Designing an antibody Fv against the head-to-tail stopper

This site on the head-to-tail stopper poses a problem of mixed chemistry. Nonpolar side chains, including tryptophan, proline and isoleucine, lie among glutamates and aspartates. A binder has to cover the oily surfaces without stranding the charged groups, which need either water or a polar partner. All structures and binding effects described here are predicted by computation, not measured.

Target sequence: MERIDEDTVTFVKIGKGGRSDRGIPQAVEESSEDVEWCSFQPLGVHYHVTDVSLPDATDRCLAPPVPAAIECKAGDKLTFHGVSHLVLGVRDHWDKGKLQHLTVITKRWEQ

Starting heavy-chain and light-chain variable domains: VH: DVQLQESGPSLVKPSQTLSLTCSVTGDSISRKYWSWIRKFPGNRLEYMGFVSDQGPTSYNPSLKSRISITRDTSKNQYYLDLNSVTTEDTATYYCANVSPTYWGQGTLVTVSA VL: DIVLTQSPATLSVTPGNSVSLSCRASQSVSKQLHWYQQKSHESPRLLIKYASELMSGIPSRFSGSGSGTDFTLSINSVETEDFGMYFCQQLGSLPFTFGGGTKLEIK

Modelled complex:
């Protein structure tokens, strides 16, 4: 099993199945799984230096190529040290024809 | 309601290419990773590989030079090609997502003269 | 490749008794291990994901435990519909290999 770093990050799949009392679509947590051996990193205060295509991004998570990370998509949530993060996008990283890791770009979940 | 259905020949001659199609309904194949898995006589399962949402593939090293997994997003289908088959490739072939939580019903392919 | 060794190969049990099925990995897979049931002429059915998470619609008599290299599927009070093949699969390292299976049969 690939060990990128020592962080355990919870990957939460978010669906559209819920509705409020007024029938408004709501995000619903469908499942969650802990993924060990991640590297959860802040992007710093200079957004345009780190990723021009995702200007709202605050953090990134490097994850081993396990199904929870592979299936992660924009709109899902990560939880790390009790803080929720909205997934903005996911990039896969390949070397010599083998999937090496996923980079999940996030921003802090607004309340 | 994701559903997967395998299709293709049930009999293939040795040295030929085994070609199967997986038709996916209830989701778009362009957003997910899709795999092939086979079960040999004697109840041994083998993970063959997958195709990613951007096109790159990952194959079991035991099949590397013989296997190709491709897709056609306009038909919402993905494919297995296994070259130079022998009788040892006789198995039930399943398509599945990468996790895998959704499986097709399986199709038996017999390799015989 | 990570090798999964399932034991026993065959387990004979009288309905109403409880059983445990073993899966051992050649390297740590953390909690990245699934358990499947497969009956004749059917596709594998996912029972337990991530070592211990019971899938929706699976009876509560099924449970899973373990992490790292040693994993157990437990069936409390086996029912006649539980007989068949059981497989483990590791999802911690590509390729996502399967164990050789345990056949659960009536004694």
């Amino acid at each position: 099993m690939e060990r990128i770093d020592e962080d355990t990050v919870t990957f939460v799949k978010i669906g559209k199945g819920g509705r409020s009392d007024r029938g408004i679509p709501q995000a619903v947590e469908e499942s969650s799984e802990d993924v060990e051996w991640c590297s959860f990193q802040p992007l710093g205060v200079h957004y345009h230096v780190t990723d021009v295509s995702l200007p709202d991004a605050t953090d990134r998570c490097l994850a081993p190529p396990v199904p929870a990370a592979i299936e992660c998509k924009a709109g899902d949530k990560l939880t790390f040290h009790g803080v929720s993060h909205l997934v903005l996008g996911v990039r896969d990283h390949w070397d010599k024809g083998k999937l090496q890791h996923l980079t999940v770009i996030t921003k802090r979940w607004e309340q | 309601d994701v559903q997967l259905q395998e299709s293709g020949p049930s009999l293939v001659k040795p040295s030929q290419t085994l070609s199967l199609t997986c038709s996916v309904t209830g989701d778009s194949i362009s957003r997910k990773y899709w795999s092939w898995i086979r079960k040999f006589p004697g109840n041994r399962l083998e993970y063959m590989g997958f195709v990613s949402d951007q096109g790159p593939t990952s194959y079991n090293p035991s099949l590397k030079s013989r296997i190709s997994i491709t897709r056609d997003t306009s038909k919402n289908q993905y494919y297995l090609d296994l070259n130079s088959v022998t009788t040892e490739d006789t198995a039930t072939y399943y398509c599945a997502n990468v996790s895998p939580t959704y499986w097709g019903q399986g199709t038996l392919v017999t390799v015989s003269a | 490749d990570i090798v999964l060794t399932q034991s026993p190969a065959t387990l004979s049990v009288t309905p109403g008794n409880s059983v445990s099925l073993s899966c051992r990995a050649s390297q740590s897979v953390s909690k990245q291990l699934h358990w499947y049931q497969q009956k004749s002429h059917e596709s594998p059915r996912l029972l337990i994901k991530y070592a211990s998470e019971l899938m929706s619609g699976i009876p509560s008599r099924f449970s899973g435990s373990g992490s790292g290299t040693d994993f157990t599927l437990s069936i409390n009070s086996v029912e006649t519909e539980d007989f068949g093949m059981y497989f483990c699969q590791q999802l911690g390292s590509l390729p996502f290999t399967f164990g050789g299976g345990t056949k659960l049969e009536i004694k």

Residues are numbered sequentially along each chain, not by an antibody numbering scheme. At the start, the heavy chain meets target I70, E71, D92 and W94, while the light chain meets target M1, E33, E36, V66, P67 and I70. Each trial is made on the working design, the best one so far, and compared with it.

Trial 1. Light-chain S93, in CDR-L3, only grazes target M1. What happens when S93N replaces its hydroxyl with a larger amide? Prediction: The edit is predicted to diminish binding and is dropped. The asparagine brushes target M1 and E2 without forming a hydrogen bond to either. Such faint contacts do little to explain the loss.

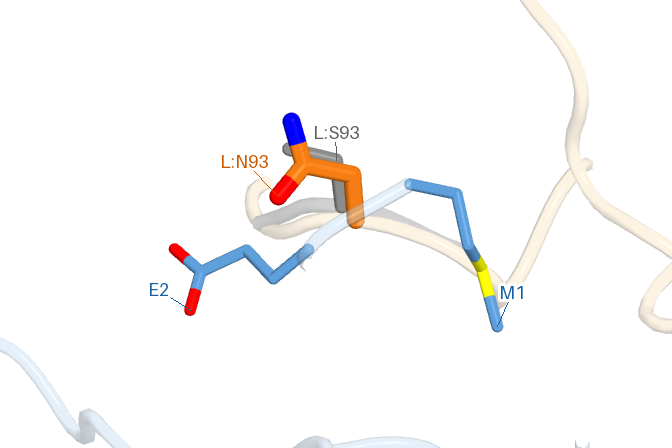
Light-chain S93N beside target M1 and E2, with the old side chain in gray, the new one in orange and target residues in blue. Here and below, any dashes link polar atoms that lie close in one sampled model; the discussion ignores those that don't recur across predictions.

Trial 2. Light-chain L91, also in CDR-L3, rests against target P67. How does the design fare with an aromatic ring here, as L91F? Prediction: It is expected to be a much weaker binder, so leucine stays. The complex cannot be modelled with confidence, leaving no new contacts to trust. Aromatic rings often stack well on proline, but this spot may be unable to fit a broad, rigid side chain.

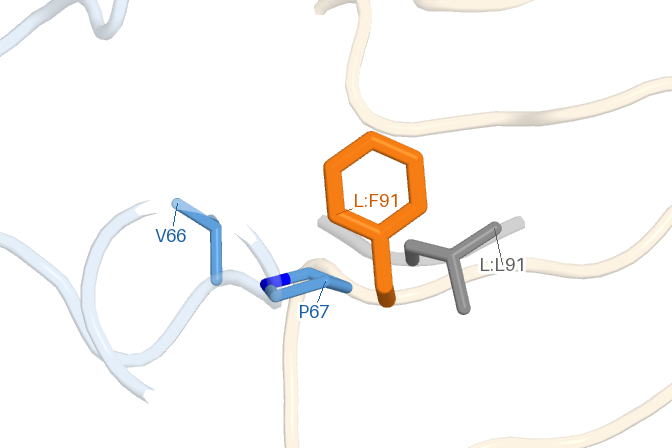
Light-chain L91F with target V66 and P67.

Trial 3. Light-chain G92, the next residue in the loop, lies in slight contact with target M1, E2 and V66. What does the added methyl group of G92A do? Prediction: The variant comes out behind in the prediction and is set aside. Alanine does pack against target M1, so a closer contact is no guarantee of improvement. Glycine may allow a backbone shape or a close approach that a side chain hinders.

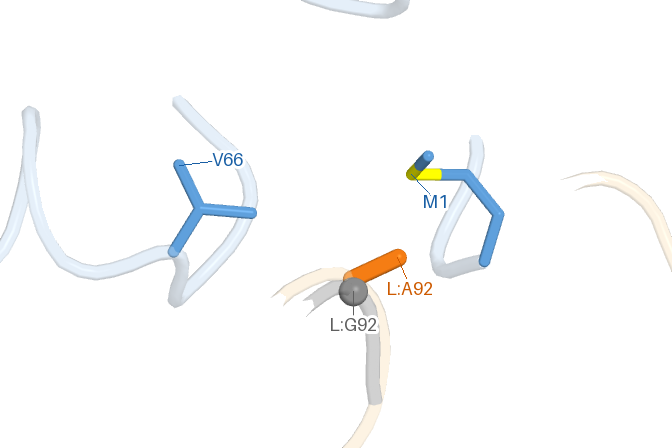
Light-chain G92A with target M1 and V66.

Trial 4. The same glycine, skimming target M1, E2 and V66, now becomes a long, positively charged residue. What follows from light-chain G92R? Prediction: The edit is predicted to diminish binding sharply, and glycine is retained. No reliable binding arrangement emerges. Arginine might seem suited to an acidic target, but the alanine and arginine results together suggest that this position has little tolerance for a side chain.

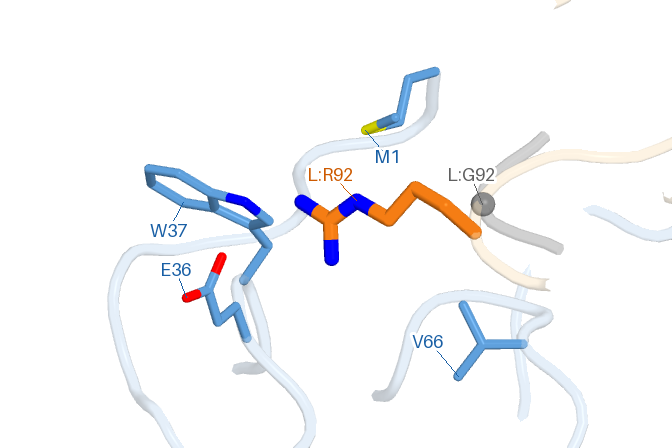
Light-chain G92R with target M1, E36, W37 and V66.

Trial 5. Light-chain S30, in CDR-L1, packs against target M1 and hydrogen-bonds to target E36. How does a longer, nonpolar residue compare in S30M? Prediction: This is expected to be a weaker binder and is not kept. Methionine lies against target M1, E36 and W37, and light-chain Q27 gains a hydrogen bond to the target M1 backbone. The bond from position 30 to target E36 is gone, however. Covering a carboxylate while removing its partner probably costs more than the extra packing returns.

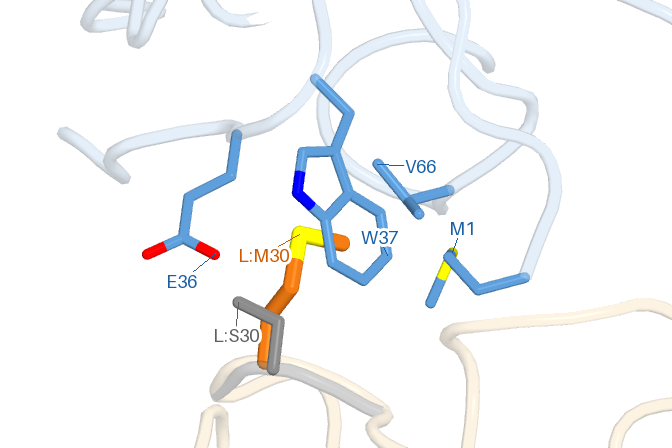
Light-chain S30M with target M1, E36, W37 and V66.

Trial 6. Heavy-chain T57, in CDR-H2, makes only glancing contact with target W94 and G97. What is the effect of trimming it with T57A? Prediction: The edit is predicted to boost binding and joins the working design. Alanine grazes the same residues, so the contacts do not account for the gain. Removing a side chain that branches next to the backbone may let the loop settle more comfortably.

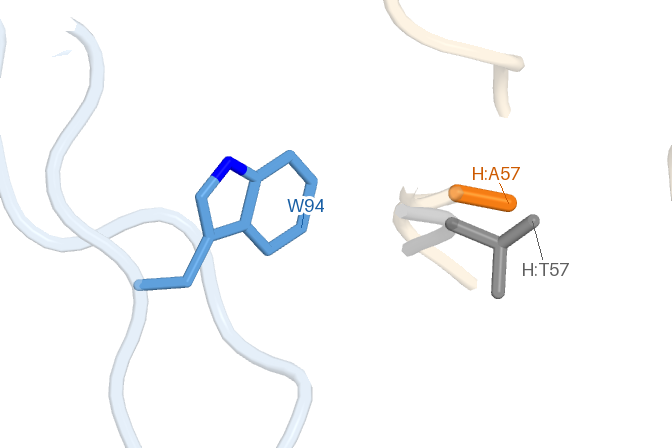
Heavy-chain T57A with target W94.

Trial 7. Heavy-chain S99, in CDR-H3, hydrogen-bonds to target E71. What happens when S99I puts a branched hydrocarbon in its place? Prediction: Binding is expected to stay about the same, and serine remains. Isoleucine packs against target P67 and E71 but cannot make the side-chain hydrogen bond. Heavy-chain V98 also loses contact with target E71, as does light-chain F96 with target P67. The gains and losses appear to cancel.

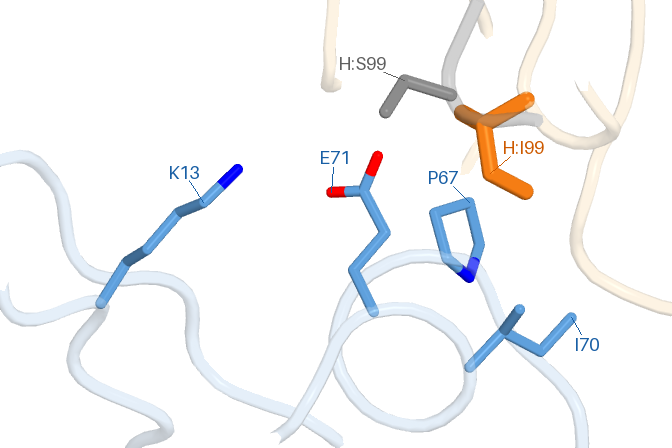
Heavy-chain S99I with target K13, P67, I70 and E71.

Trial 8. Heavy-chain S58, in CDR-H2, sits against target W94. How does the interface respond to the negative charge of S58D? Prediction: The design comes out ahead in the prediction, and the edit is carried forward. Aspartate keeps the contact with target W94 and adds a hydrogen bond to the backbone of target L99. A carboxylate is a good acceptor for a backbone NH, and this new anchor is the likely source of the gain.

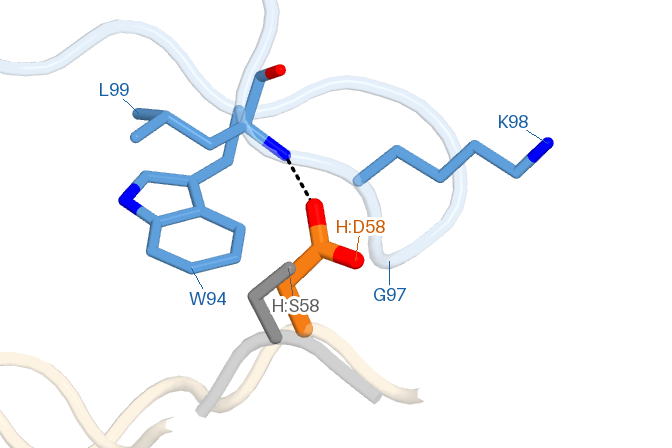
Heavy-chain S58D with target W94, G97, K98 and L99.

Trial 9. Light-chain Q32, in CDR-L1, packs against target V66. What comes of Q32E, which keeps nearly the same shape but adds a negative charge? Prediction: The variant is expected to be a weaker binder, so glutamine stays. Glutamate still meets target V66 but sits close to the like charge of target E33, and light-chain S30 stops packing against target E36. Repulsion is the probable cause. The value of an acid evidently depends on its neighbours, here a carboxylate and in trial 8 a backbone donor.

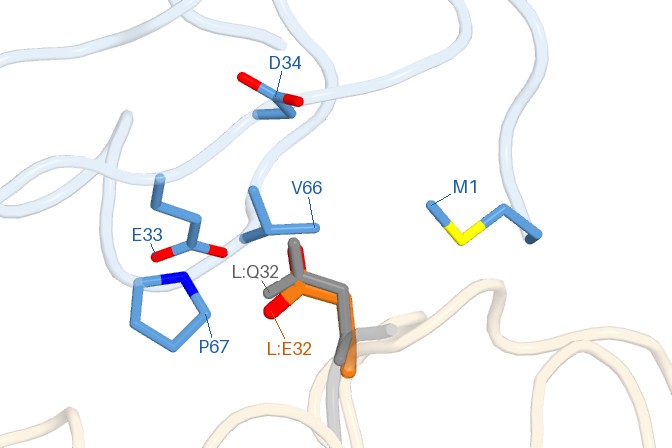
Light-chain Q32E with target M1, E33, D34, V66 and P67.

Trial 10. Heavy-chain P56, in CDR-H2, lies against target W94. Light-chain Y50, in CDR-L2, packs against target E33 and at this stage also hydrogen-bonds to it. What is the joint effect of heavy-chain P56Q/light-chain Y50M? Prediction: The pair is predicted to boost binding, and both edits enter the working design. Glutamine still packs against target W94 and methionine against target E33, although the tyrosine's hydrogen bond is lost, along with the contact between light-chain F96 and target I70. The contacts offer no clear explanation. More flexible residues may fit better, but neither edit can be credited alone.

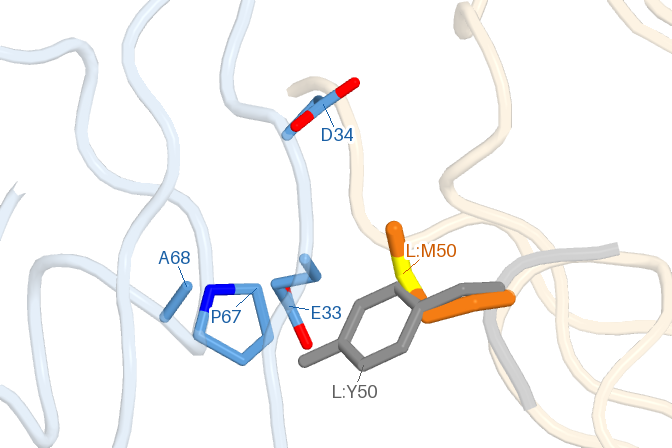
Light-chain Y50M with target E33, D34, P67 and A68.

Trial 11. Heavy-chain Y33, in CDR-H1, packs against target I70, while heavy-chain F50, in CDR-H2, meets target W94 and L99. What happens when Y33W/F50I enlarges one side chain and shrinks the other? Prediction: The result is expected to be a stronger binder, and both edits are kept. Tryptophan spans target I70, D92, W94 and L99, while isoleucine just brushes target I70. Light-chain Q32 gains contact with target M1, and light-chain L94 loses contact with target P65. The smaller residue plausibly makes room for one broad ring to cover this largely nonpolar patch, though the edits are only tested together.

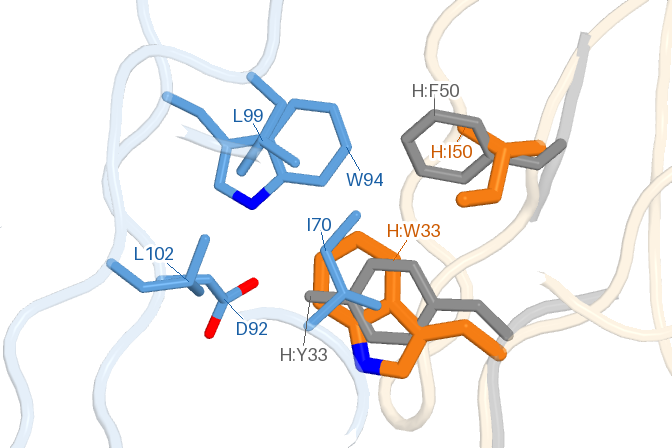
Heavy-chain Y33W/F50I with target I70, D92, W94, L99 and L102.

Trial 12. Light-chain M50 now lies against target E33. What does placing an opposite charge there with M50R do? Prediction: The variant comes out about level in the prediction, and methionine is retained. Arginine keeps the packing and forms a salt bridge with target E33. That glutamate already pairs with light-chain K49, so a further positive partner may only repay the cost of shedding its surrounding water.

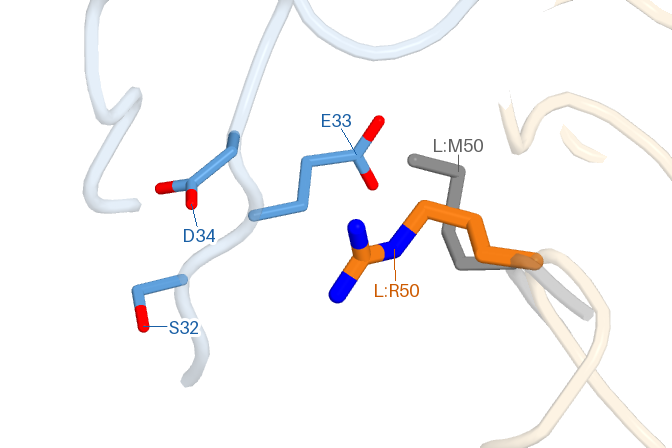
Light-chain M50R with target S32, E33 and D34.

Trial 13. Light-chain E53, in CDR-L2, has no consistent contact with the target. What is the effect of neutralising it with E53Q? Prediction: Binding is predicted to be essentially unchanged, and the edit is not adopted. Glutamine only skims target S32 and E33. The position is probably too peripheral for its charge to matter much.

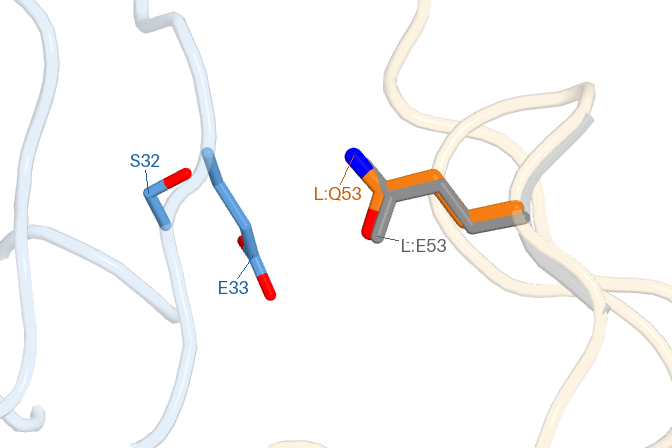
Light-chain E53Q with target S32 and E33.

Trial 14. Heavy-chain V98, in CDR-H3, packs against target P67 and I70, and the framework residue light-chain K49 forms a salt bridge with target E33. How does heavy-chain V98A/light-chain K49I fare? Prediction: It falls far behind in the prediction, and both edits are discarded. The Fv sits differently on the target, with the alanine against target W94 and the isoleucine against target P67. Losing a charge pair and trimming a nonpolar contact could each unsettle the original arrangement, and their shares cannot be separated.

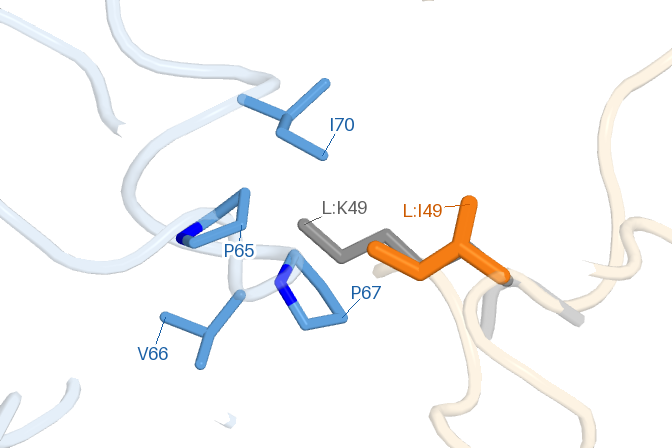
Light-chain K49I with target P65, V66, P67 and I70, the old binder overlaid on the new pose.

Trial 15. Light-chain S28, in CDR-L1, lightly touches target M1, while light-chain K49 pairs with target E33. What follows from S28G/K49Y? Prediction: This is expected to be a much weaker binder and is not kept. The binding orientation shifts, with glycine making no lasting contact and tyrosine lying against target V66 and P67. Replacing the lysine is common to this trial and the previous one, which suggests that its salt bridge helps position the Fv. Neither trial changes it alone, so this remains an inference.

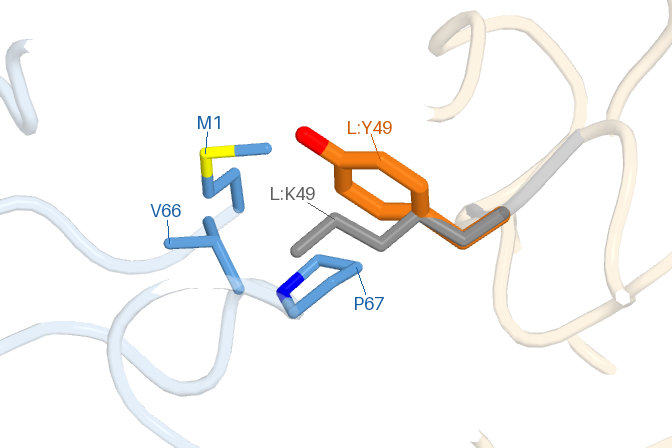
Light-chain K49Y with target M1, V66 and P67, the old binder overlaid on the new pose.

Trial 16. Light-chain L91 still rests against target P67. What happens with the long, charged side chain of L91R? Prediction: The variant is expected to bind about as well as the working design, which keeps leucine. Arginine preserves the contact with target P67 and forms a salt bridge with target E33, while the heavy-chain S99 backbone gains a hydrogen bond to target E71. However, light-chain K49 loses its bridge to target E33, and light-chain S30 loses its bond to target E36. One set of polar contacts seems to replace another. Arginine's flexibility may explain why it fits where phenylalanine apparently does not.

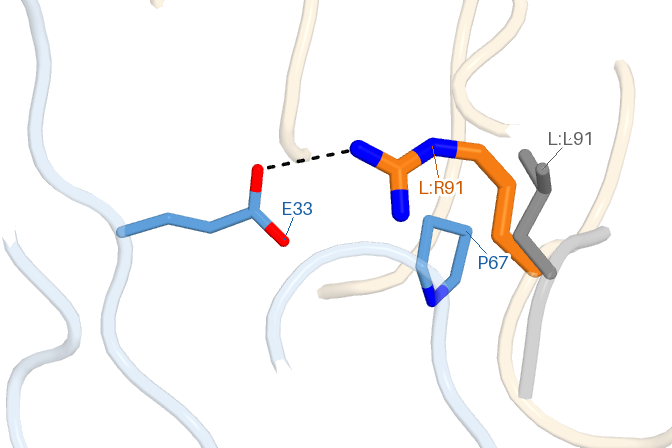
Light-chain L91R with target E33 and P67.

The best design overall is the one reached in trial 11, carrying heavy-chain Y33W/F50I/P56Q/T57A/S58D and light-chain Y50M. It is expected to be a far stronger binder than the starting Fv, and its interface is modelled with confidence.

Final sequences: VH: DVQLQESGPSLVKPSQTLSLTCSVTGDSISRKWWSWIRKFPGNRLEYMGIVSDQGQADYNPSLKSRISITRDTSKNQYYLDLNSVTTEDTATYYCANVSPTYWGQGTLVTVSA VL: DIVLTQSPATLSVTPGNSVSLSCRASQSVSKQLHWYQQKSHESPRLLIKMASELMSGIPSRFSGSGSGTDFTLSINSVETEDFGMYFCQQLGSLPFTFGGGTKLEIK

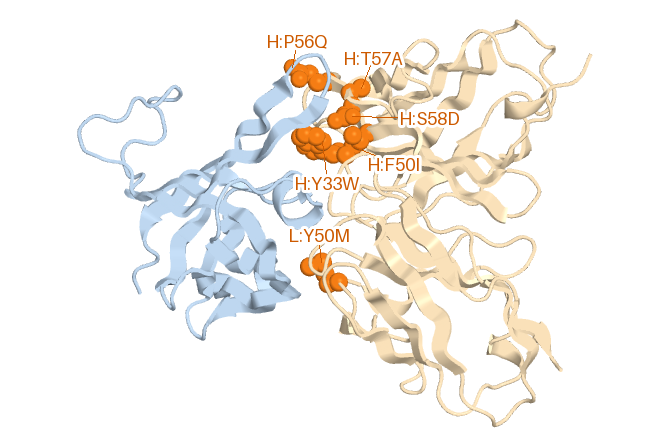
The whole final complex, with the target in pale blue, the binder in pale orange and side chains that differ from the start as orange spheres.

What does this target want from a binder? Around target I70, W94 and L99, the predictions favor broad aromatic coverage from heavy-chain W33, paired with the smaller heavy-chain I50. Beside them, they favor a small residue at heavy-chain 57 and an aspartate at heavy-chain 58 that reaches the target backbone. Heavy-chain Q56 against target W94 and light-chain M50 against target E33 are supported only as a pair. Target P67 is covered by nonpolar side chains from heavy-chain V98 and light-chain L91 and F96.

On the acidic side, the predictions favor a positive partner for target E33, supplied by light-chain K49, a hydrogen-bonding serine at light-chain 30 for target E36, and a neutral glutamine at light-chain 32. Further arginines near target E33 bring no predicted gain, and heavy-chain 99 tolerates either serine or isoleucine. The changes predicted to be best avoided are an aromatic ring at light-chain 91, a side chain at light-chain 92, asparagine at light-chain 93, an acid close to target E33, and combinations that leave that glutamate without a positive partner.